Biochemist: What is the target, and where does the binder sit?

Structural biologist: It is the quinol monooxygenase YgiN from Eubacteriales, or possibly one domain of it. An 87-residue minibinder covers a largely hydrophobic face of its sheet and pairs with strands on both sides. Every structure and binding effect here is inferred by computation, and none is measured.

Biochemist: The target sequence is: MEKGSIVNNVTYTMKPGKRADFLREMRESGLLEAVRSEEGCLLYAYFIPEEDDGNLFLLEKWRDKECLSGHVANPNMAKVKAVKAKYIEETVVEKFFV

The starting binder is: SEEEEREELLRILREILRRRQELLARSGGRRRRYIVLEPVEDEDYDYGALRRALSSFLAYLLRSRGGPEVSRYRPDDEEEDEDAFFH

Predicted complex (target, then binder):
Amino acid sequence: MEKGSIVNNVTYTMKPGKRADFLREMRESGLLEAVRSEEGCLLYAYFIPEEDDGNLFLLEKWRDKECLSGHVANPNMAKVKAVKAKYIEETVVEKFFV
Amino acid sequence: SEEEEREELLRILREILRRRQELLARSGGRRRRYIVLEPVEDEDYDYGALRRALSSFLAYLLRSRGGPEVSRYRPDDEEEDEDAFFH
Repeated sequence: MEKGSIVNNVTYTMKPGKRADFLREMRESGLLEAVRSEEGCLLYAYFIPEEDDGNLFLLEKWRDKECLSGHVANPNMAKVKAVKAKYIEETVVEKFFV
Repeated sequence: SEEEEREELLRILREILRRRQELLARSGGRRRRYIVLEPVEDEDYDYGALRRALSSFLAYLLRSRGGPEVSRYRPDDEEEDEDAFFH
């Protein structure tokens, strides 16, 4: 049943001092909840590095390629990109096909 | 208890990140990455579901010999998140 799932390990390099603001906006706008409610979103969780350098880690899992395509096309994603642009310097995505 | 669940989640996460680091090293990536120990607390998240998802991913990583597909995006390049659009 997990065949064809996609897991993304995402590392955000935050603009200096902006990590808390990013997390606050994602939570308070309702956007985090909205993304987590998308069909096939099995995991969408933030983590803070053990050796805290101000960066942020996101782990996402999507049930299959169609659900992921739906996420990409979702208006939520356009909103997520807008929030990221305010606070994030660089995004590194490590994609696993599970 | 909550403390026991949190400790188990952290143990699983550490193993995921250790295995991820090993796979990244095989792909020619940088070996040392900061390790996340503190999930952002979230009342909406089912800890059982989170634990199951993390455990499933760890099992996958332990079976895997190939590294992930890696993409890097910077805002001033105006590059689209191409891997995100495969999502």

What does Leu17Met do in the binder's first helix?

Structural biologist: The predicted effect is large and positive, so this variant becomes the working design. Leucine rests against target Phe57, whereas methionine only grazes it. Elsewhere, binder His87 gains contact with target Val10, while binder Arg20 and Ser56 each lose one. The flexible side chain may let the binder settle better, but the contacts do not explain so large a gain.

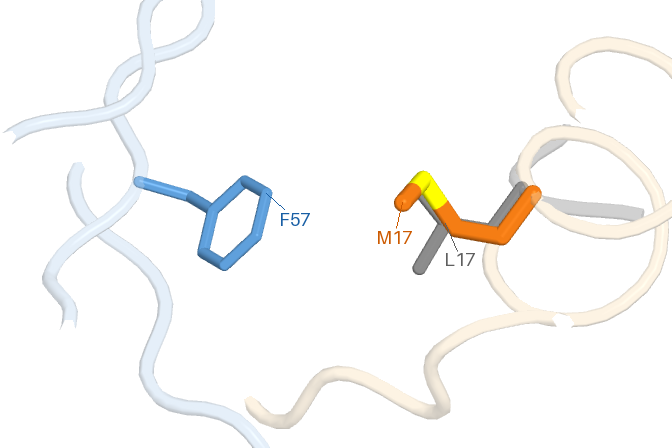
Leu17Met beside target Phe57, with the old side chain gray, the new one orange and target residues blue. Here and below, any dashes link polar atoms that lie close in one sampled model; the discussion ignores those that don't recur across predictions.

Biochemist: What about Phe86Ser, in the binder's tail?

Structural biologist: Its predicted effect is neutral, and the working design stands. Serine gives up the ring's packing on target Val72 and Met77 but keeps the backbone hydrogen bond to target His71. The ring appears dispensable.

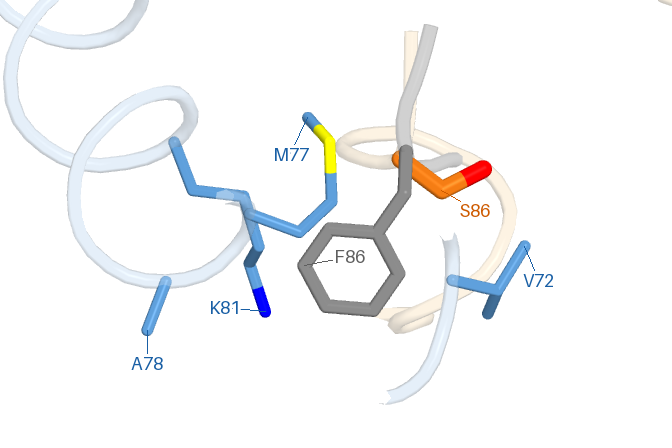
Phe86Ser with target Val72, Met77, Ala78 and Lys81.

Biochemist: And Glu38Arg/Phe85Ala?

Structural biologist: The predicted effect is positive, and both mutations join the working design. In the binder's first strand, Glu38 lies near target Glu50, a like charge. Arginine removes that pairing and packs on target Ile48, keeping the backbone hydrogen bond to it. In the tail, alanine still touches target Lys81. Relief of repulsion is plausible, though neither mutation is tested alone.

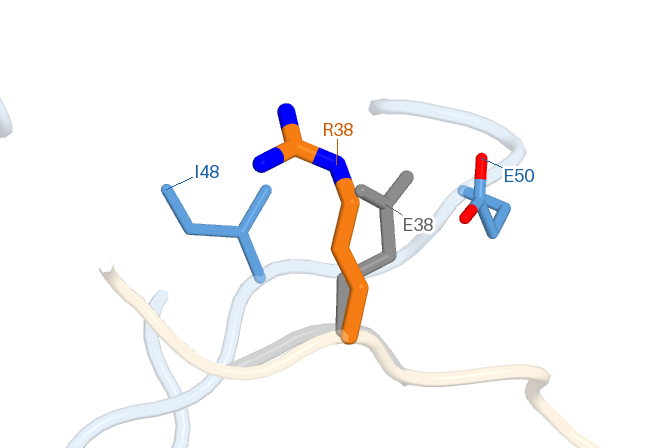
Glu38Arg with target Ile48 and Glu50.

Biochemist: How does Pro39Leu fare in that strand?

Structural biologist: It has a negative predicted effect and is dropped. Both residues contact target Phe47, but binder Ile35 loses target Pro49 and Phe57, and new salt bridges nearby do not compensate. Proline's rigid ring may help hold this stretch in shape.

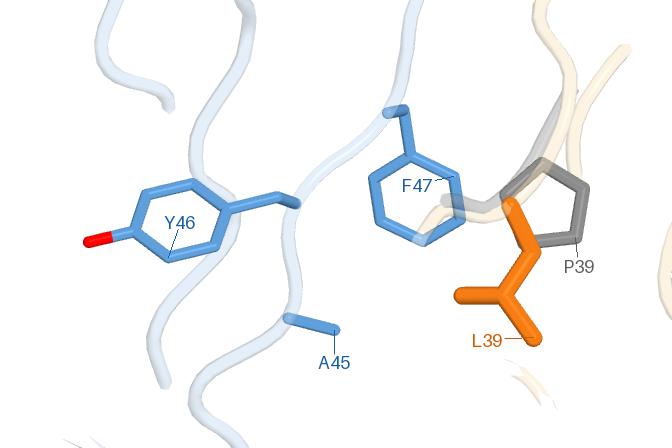
Pro39Leu with target Ala45, Tyr46 and Phe47.

Biochemist: What happens with His87Phe at the end of the tail?

Structural biologist: The prediction is essentially unchanged, so it is not adopted. Phenylalanine trades target Val10 for Asn8 and Leu68, keeps Val93 and loses a backbone hydrogen bond to target Tyr12. The tail seems to exchange one set of contacts for a comparable one.

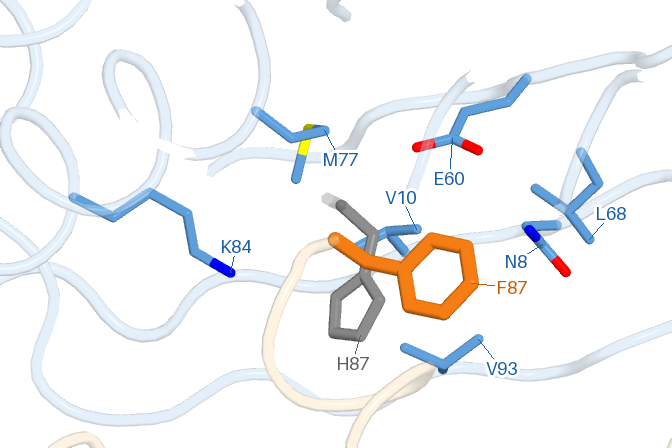
His87Phe among target residues including Asn8, Val10, Leu68 and Val93.

Biochemist: And Leu61Ile, in the second helix?

Structural biologist: The predicted effect is neutral, and leucine stays. Either isomer packs on target Phe96, which apparently accepts both shapes, although binder Phe57 loses target Leu59.

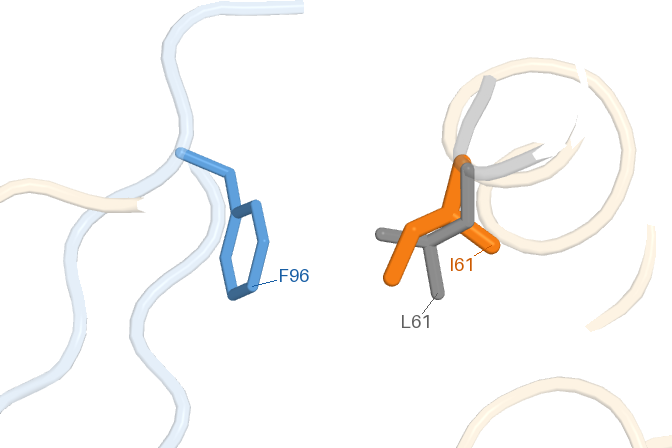
Leu61Ile beside target Phe96.

Biochemist: What does Leu13Trp do in the first helix?

Structural biologist: Here the predicted effect is large and negative, and the variant is discarded. Leucine contacts target Phe47, while tryptophan also reaches target Phe57 and Leu59. Yet binder Ile35 loses target Phe57, and tail contacts with target His71 and Lys81 disappear. The bulky ring probably displaces its neighbors, so touching more residues need not mean fitting better.

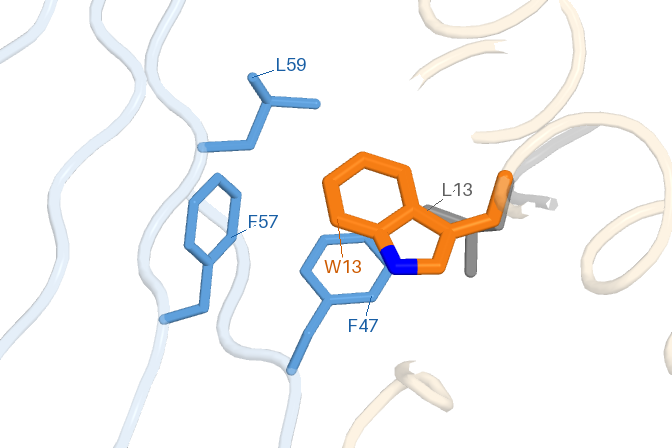
Leu13Trp with target Phe47, Phe57 and Leu59.

Biochemist: How about Leu24Phe/Ala53Phe/Phe86Ala?

Structural biologist: Together they have a negative predicted effect, so none is kept. On the binder's helices, Phe24 meets target Glu94 more fully than leucine does, and Phe53 adds target Leu42 to the existing Leu43 contact. Ala86 trades target Met77 for Val72. Since serine is tolerated at 86, the added helix bulk is the likelier cause, but that is not isolated.

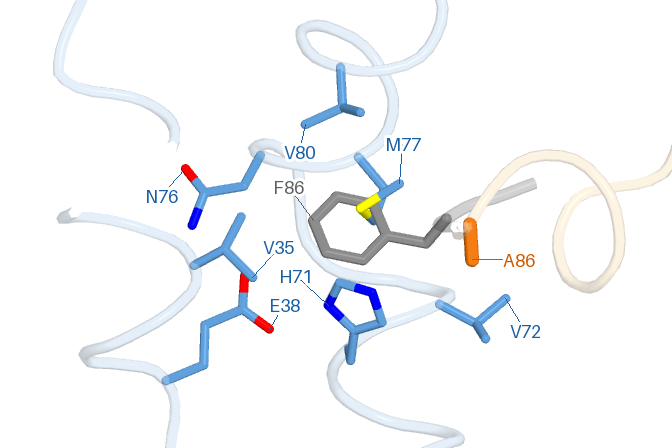
Phe86Ala among target residues including His71, Val72 and Met77.

Biochemist: And Leu37Asn, in the first strand?

Structural biologist: A large negative effect is predicted, and leucine stays. It lies against target Phe47, Pro49 and Phe57, whereas asparagine leaves all three for target Glu50. The backbone hydrogen bond to Glu50 also shifts from binder Val36 to Ile35. A polar amide seems ill suited to covering this oily patch.

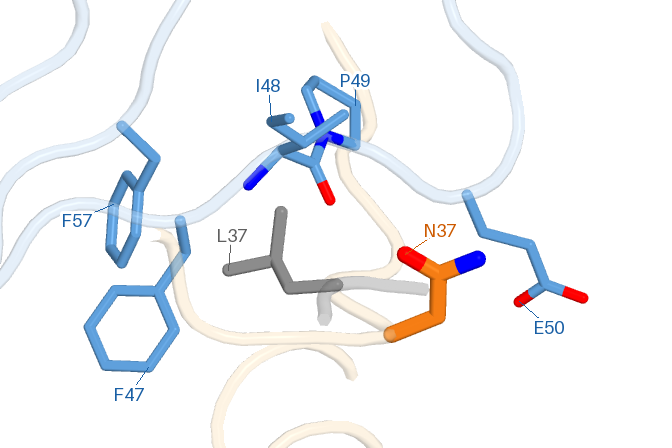
Leu37Asn with target Phe47, Ile48, Pro49, Glu50 and Phe57.

Biochemist: What comes of Arg32Lys/Val36Gly/His87Phe?

Structural biologist: The predicted effect is positive, and all three enter the working design. In the loop before the first strand, Lys32 forms a salt bridge with target Asp53, where arginine has no stable partner. Gly36 sheds side-chain packing on target Glu50 but keeps the backbone hydrogen bond, and binder Arg14 now pairs with that glutamate. Phe87 only brushes the target, without histidine's hydrogen bonds. As His87Phe alone is neutral, the loop mutations probably matter, though their shares are unknown.

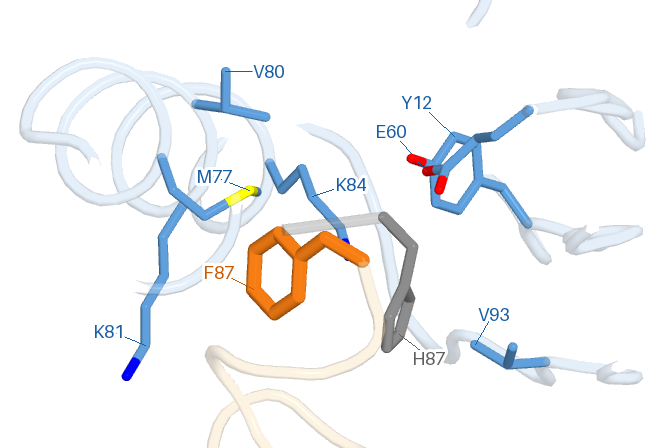
His87Phe among target residues including Tyr12, Glu60, Met77 and Lys84.

Biochemist: What about Leu10Arg/Val40Ile?

Structural biologist: This pair is predicted to be neutral and is left out. Position 10, in the first helix, only skims target Glu50 with either residue. Just past the first strand, isoleucine keeps valine's packing on target Leu23, Tyr46, Phe47 and Ile48, but loses the backbone hydrogen bond to Tyr46 at no evident net cost.

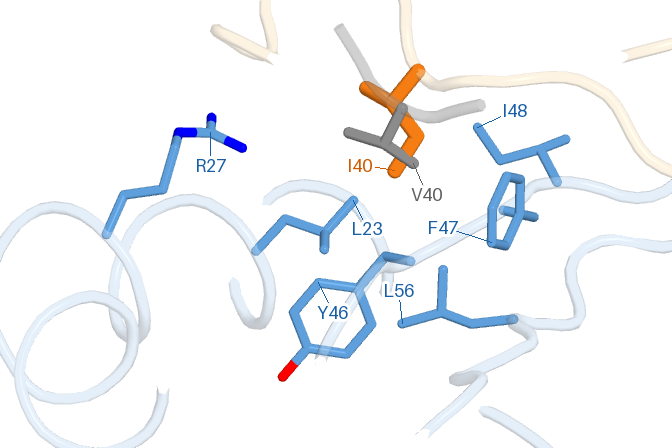
Val40Ile among target residues including Leu23, Tyr46, Phe47 and Ile48.

Biochemist: And Tyr34Phe/Leu37Ile/Arg72Val?

Structural biologist: The predicted effect is negative, so the working design is unchanged. Without its hydroxyl, loop residue 34 loses hydrogen bonds to target Asp53 and Asn55, though it still covers target Pro49 and Phe57. Ile37 adds contact with target Ile48, and Val72, in the second strand, with target Glu90. Binder Arg31 also loses its links to target Thr11 and Glu94. The lost polar bonds may be responsible, but no single mutation can be blamed.

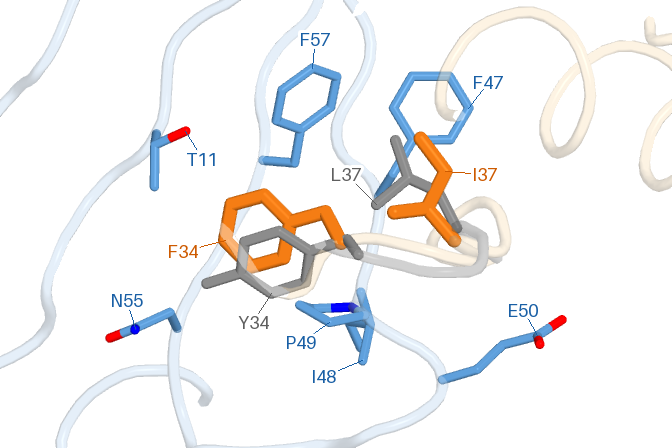
Tyr34Phe and Leu37Ile among target residues including Phe47, Pro49, Asn55 and Phe57.

Biochemist: What does Leu10Lys do?

Structural biologist: Its predicted effect is negligible, and it is not retained. Like leucine and arginine, lysine scarcely reaches target Glu50. An opposite charge nearby evidently does not guarantee a salt bridge.

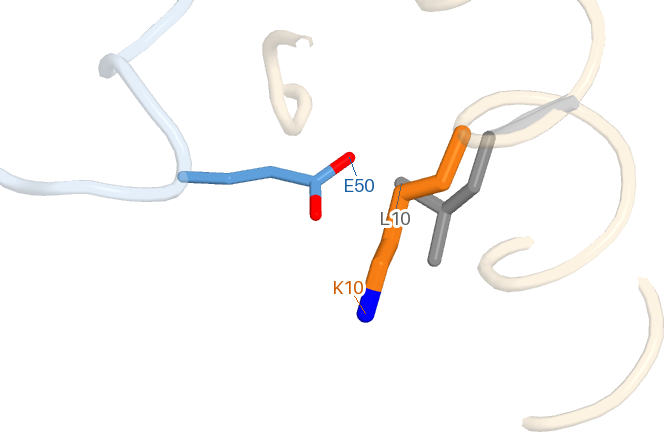
Leu10Lys near target Glu50.

Biochemist: How does Leu37Ile/Tyr60Arg fare?

Structural biologist: It comes out neutral in the prediction, and neither mutation is kept. Isoleucine preserves contact with target Phe47 and Phe57, adding Ile48 and Pro49. In the second helix, Arg60 gives up tyrosine's packing on target Phe96 and Val98 for Ser5 and Val7, and its hydrogen bond moves from the backbone of target Phe97 to Ser5. Both changes may be tolerated, or they may cancel.

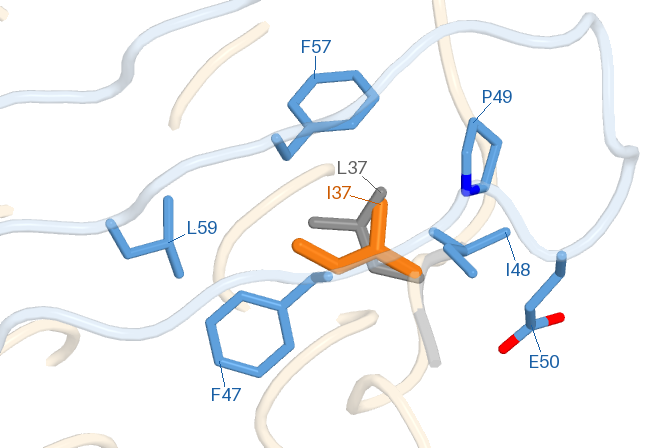
Leu37Ile among target residues including Phe47, Ile48, Pro49 and Phe57.

Biochemist: And Glu41Lys/Ala85Val, both in loops?

Structural biologist: The predicted effect is neutral, leaving the working design as it is. Lys41 loses glutamate's faint contact with target Arg27, while Val85 reaches target Lys81, which alanine by now no longer steadily touches. Both positions look peripheral.

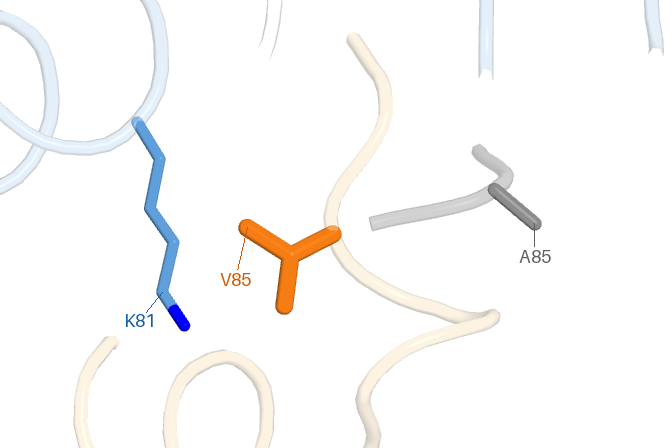
Ala85Val near target Lys81, with the old binder laid onto the new pose.

Biochemist: What about Tyr34Ile/Val40Leu?

Structural biologist: The pair is set aside, with a negative predicted effect. Ile34 keeps only target Pro49, losing Phe57 and the hydrogen bonds to Asp53 and Asn55. Leu40 loses target Phe47 and the backbone bond to Tyr46, and binder Asp42 loses its salt bridge to target Arg36. Both variants replacing Tyr34 fare worse, which suggests it matters, although each carries other mutations.

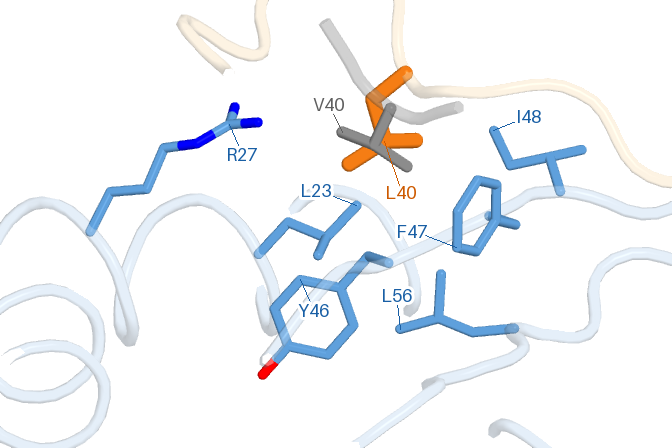
Val40Leu among target residues including Leu23, Tyr46, Phe47 and Ile48.

Biochemist: Which design is best overall?

Structural biologist: The one carrying Leu17Met/Arg32Lys/Val36Gly/Glu38Arg/Phe85Ala/His87Phe. Its predicted effect relative to the start is large and positive, and its interface is modelled with confidence.

Its sequence is: SEEEEREELLRILREIMRRRQELLARSGGRRKRYIGLRPVEDEDYDYGALRRALSSFLAYLLRSRGGPEVSRYRPDDEEEDEDAAFF

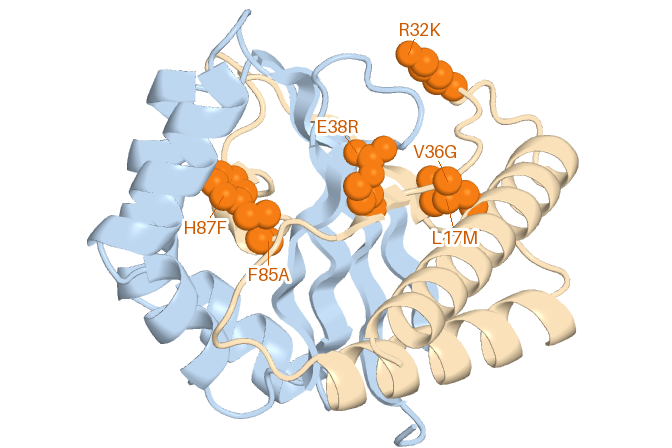
The final complex, with the target pale blue, the binder pale orange and side chains that differ from the start as orange spheres.

Biochemist: So what does this target want from a binder?

Structural biologist: The predictions favor moderately sized hydrophobic side chains over target Phe47 and Phe57, supplied by binder Leu13, Met17, Leu37 and Pro39, with Val40 alongside. Binder Phe57, Tyr60 and Leu61 cover the region around target Phe96, though 60 and 61 appear to allow alternatives. Backbone pairing holds both edges, through binder residues 36, 38 and 40 on one side and 69, 71 and 73 on the other.

Near target Glu50 and Asp53, the predictions favor basic residues at binder positions 14, 32 and 38 and a hydrogen-bonding tyrosine at 34, although none is tested alone. Position 10 and the tail seem permissive. They disfavor a bulky ring at 13, a polar amide at 37, leucine in place of Pro39 and, less certainly, added aromatic bulk at 24 and 53.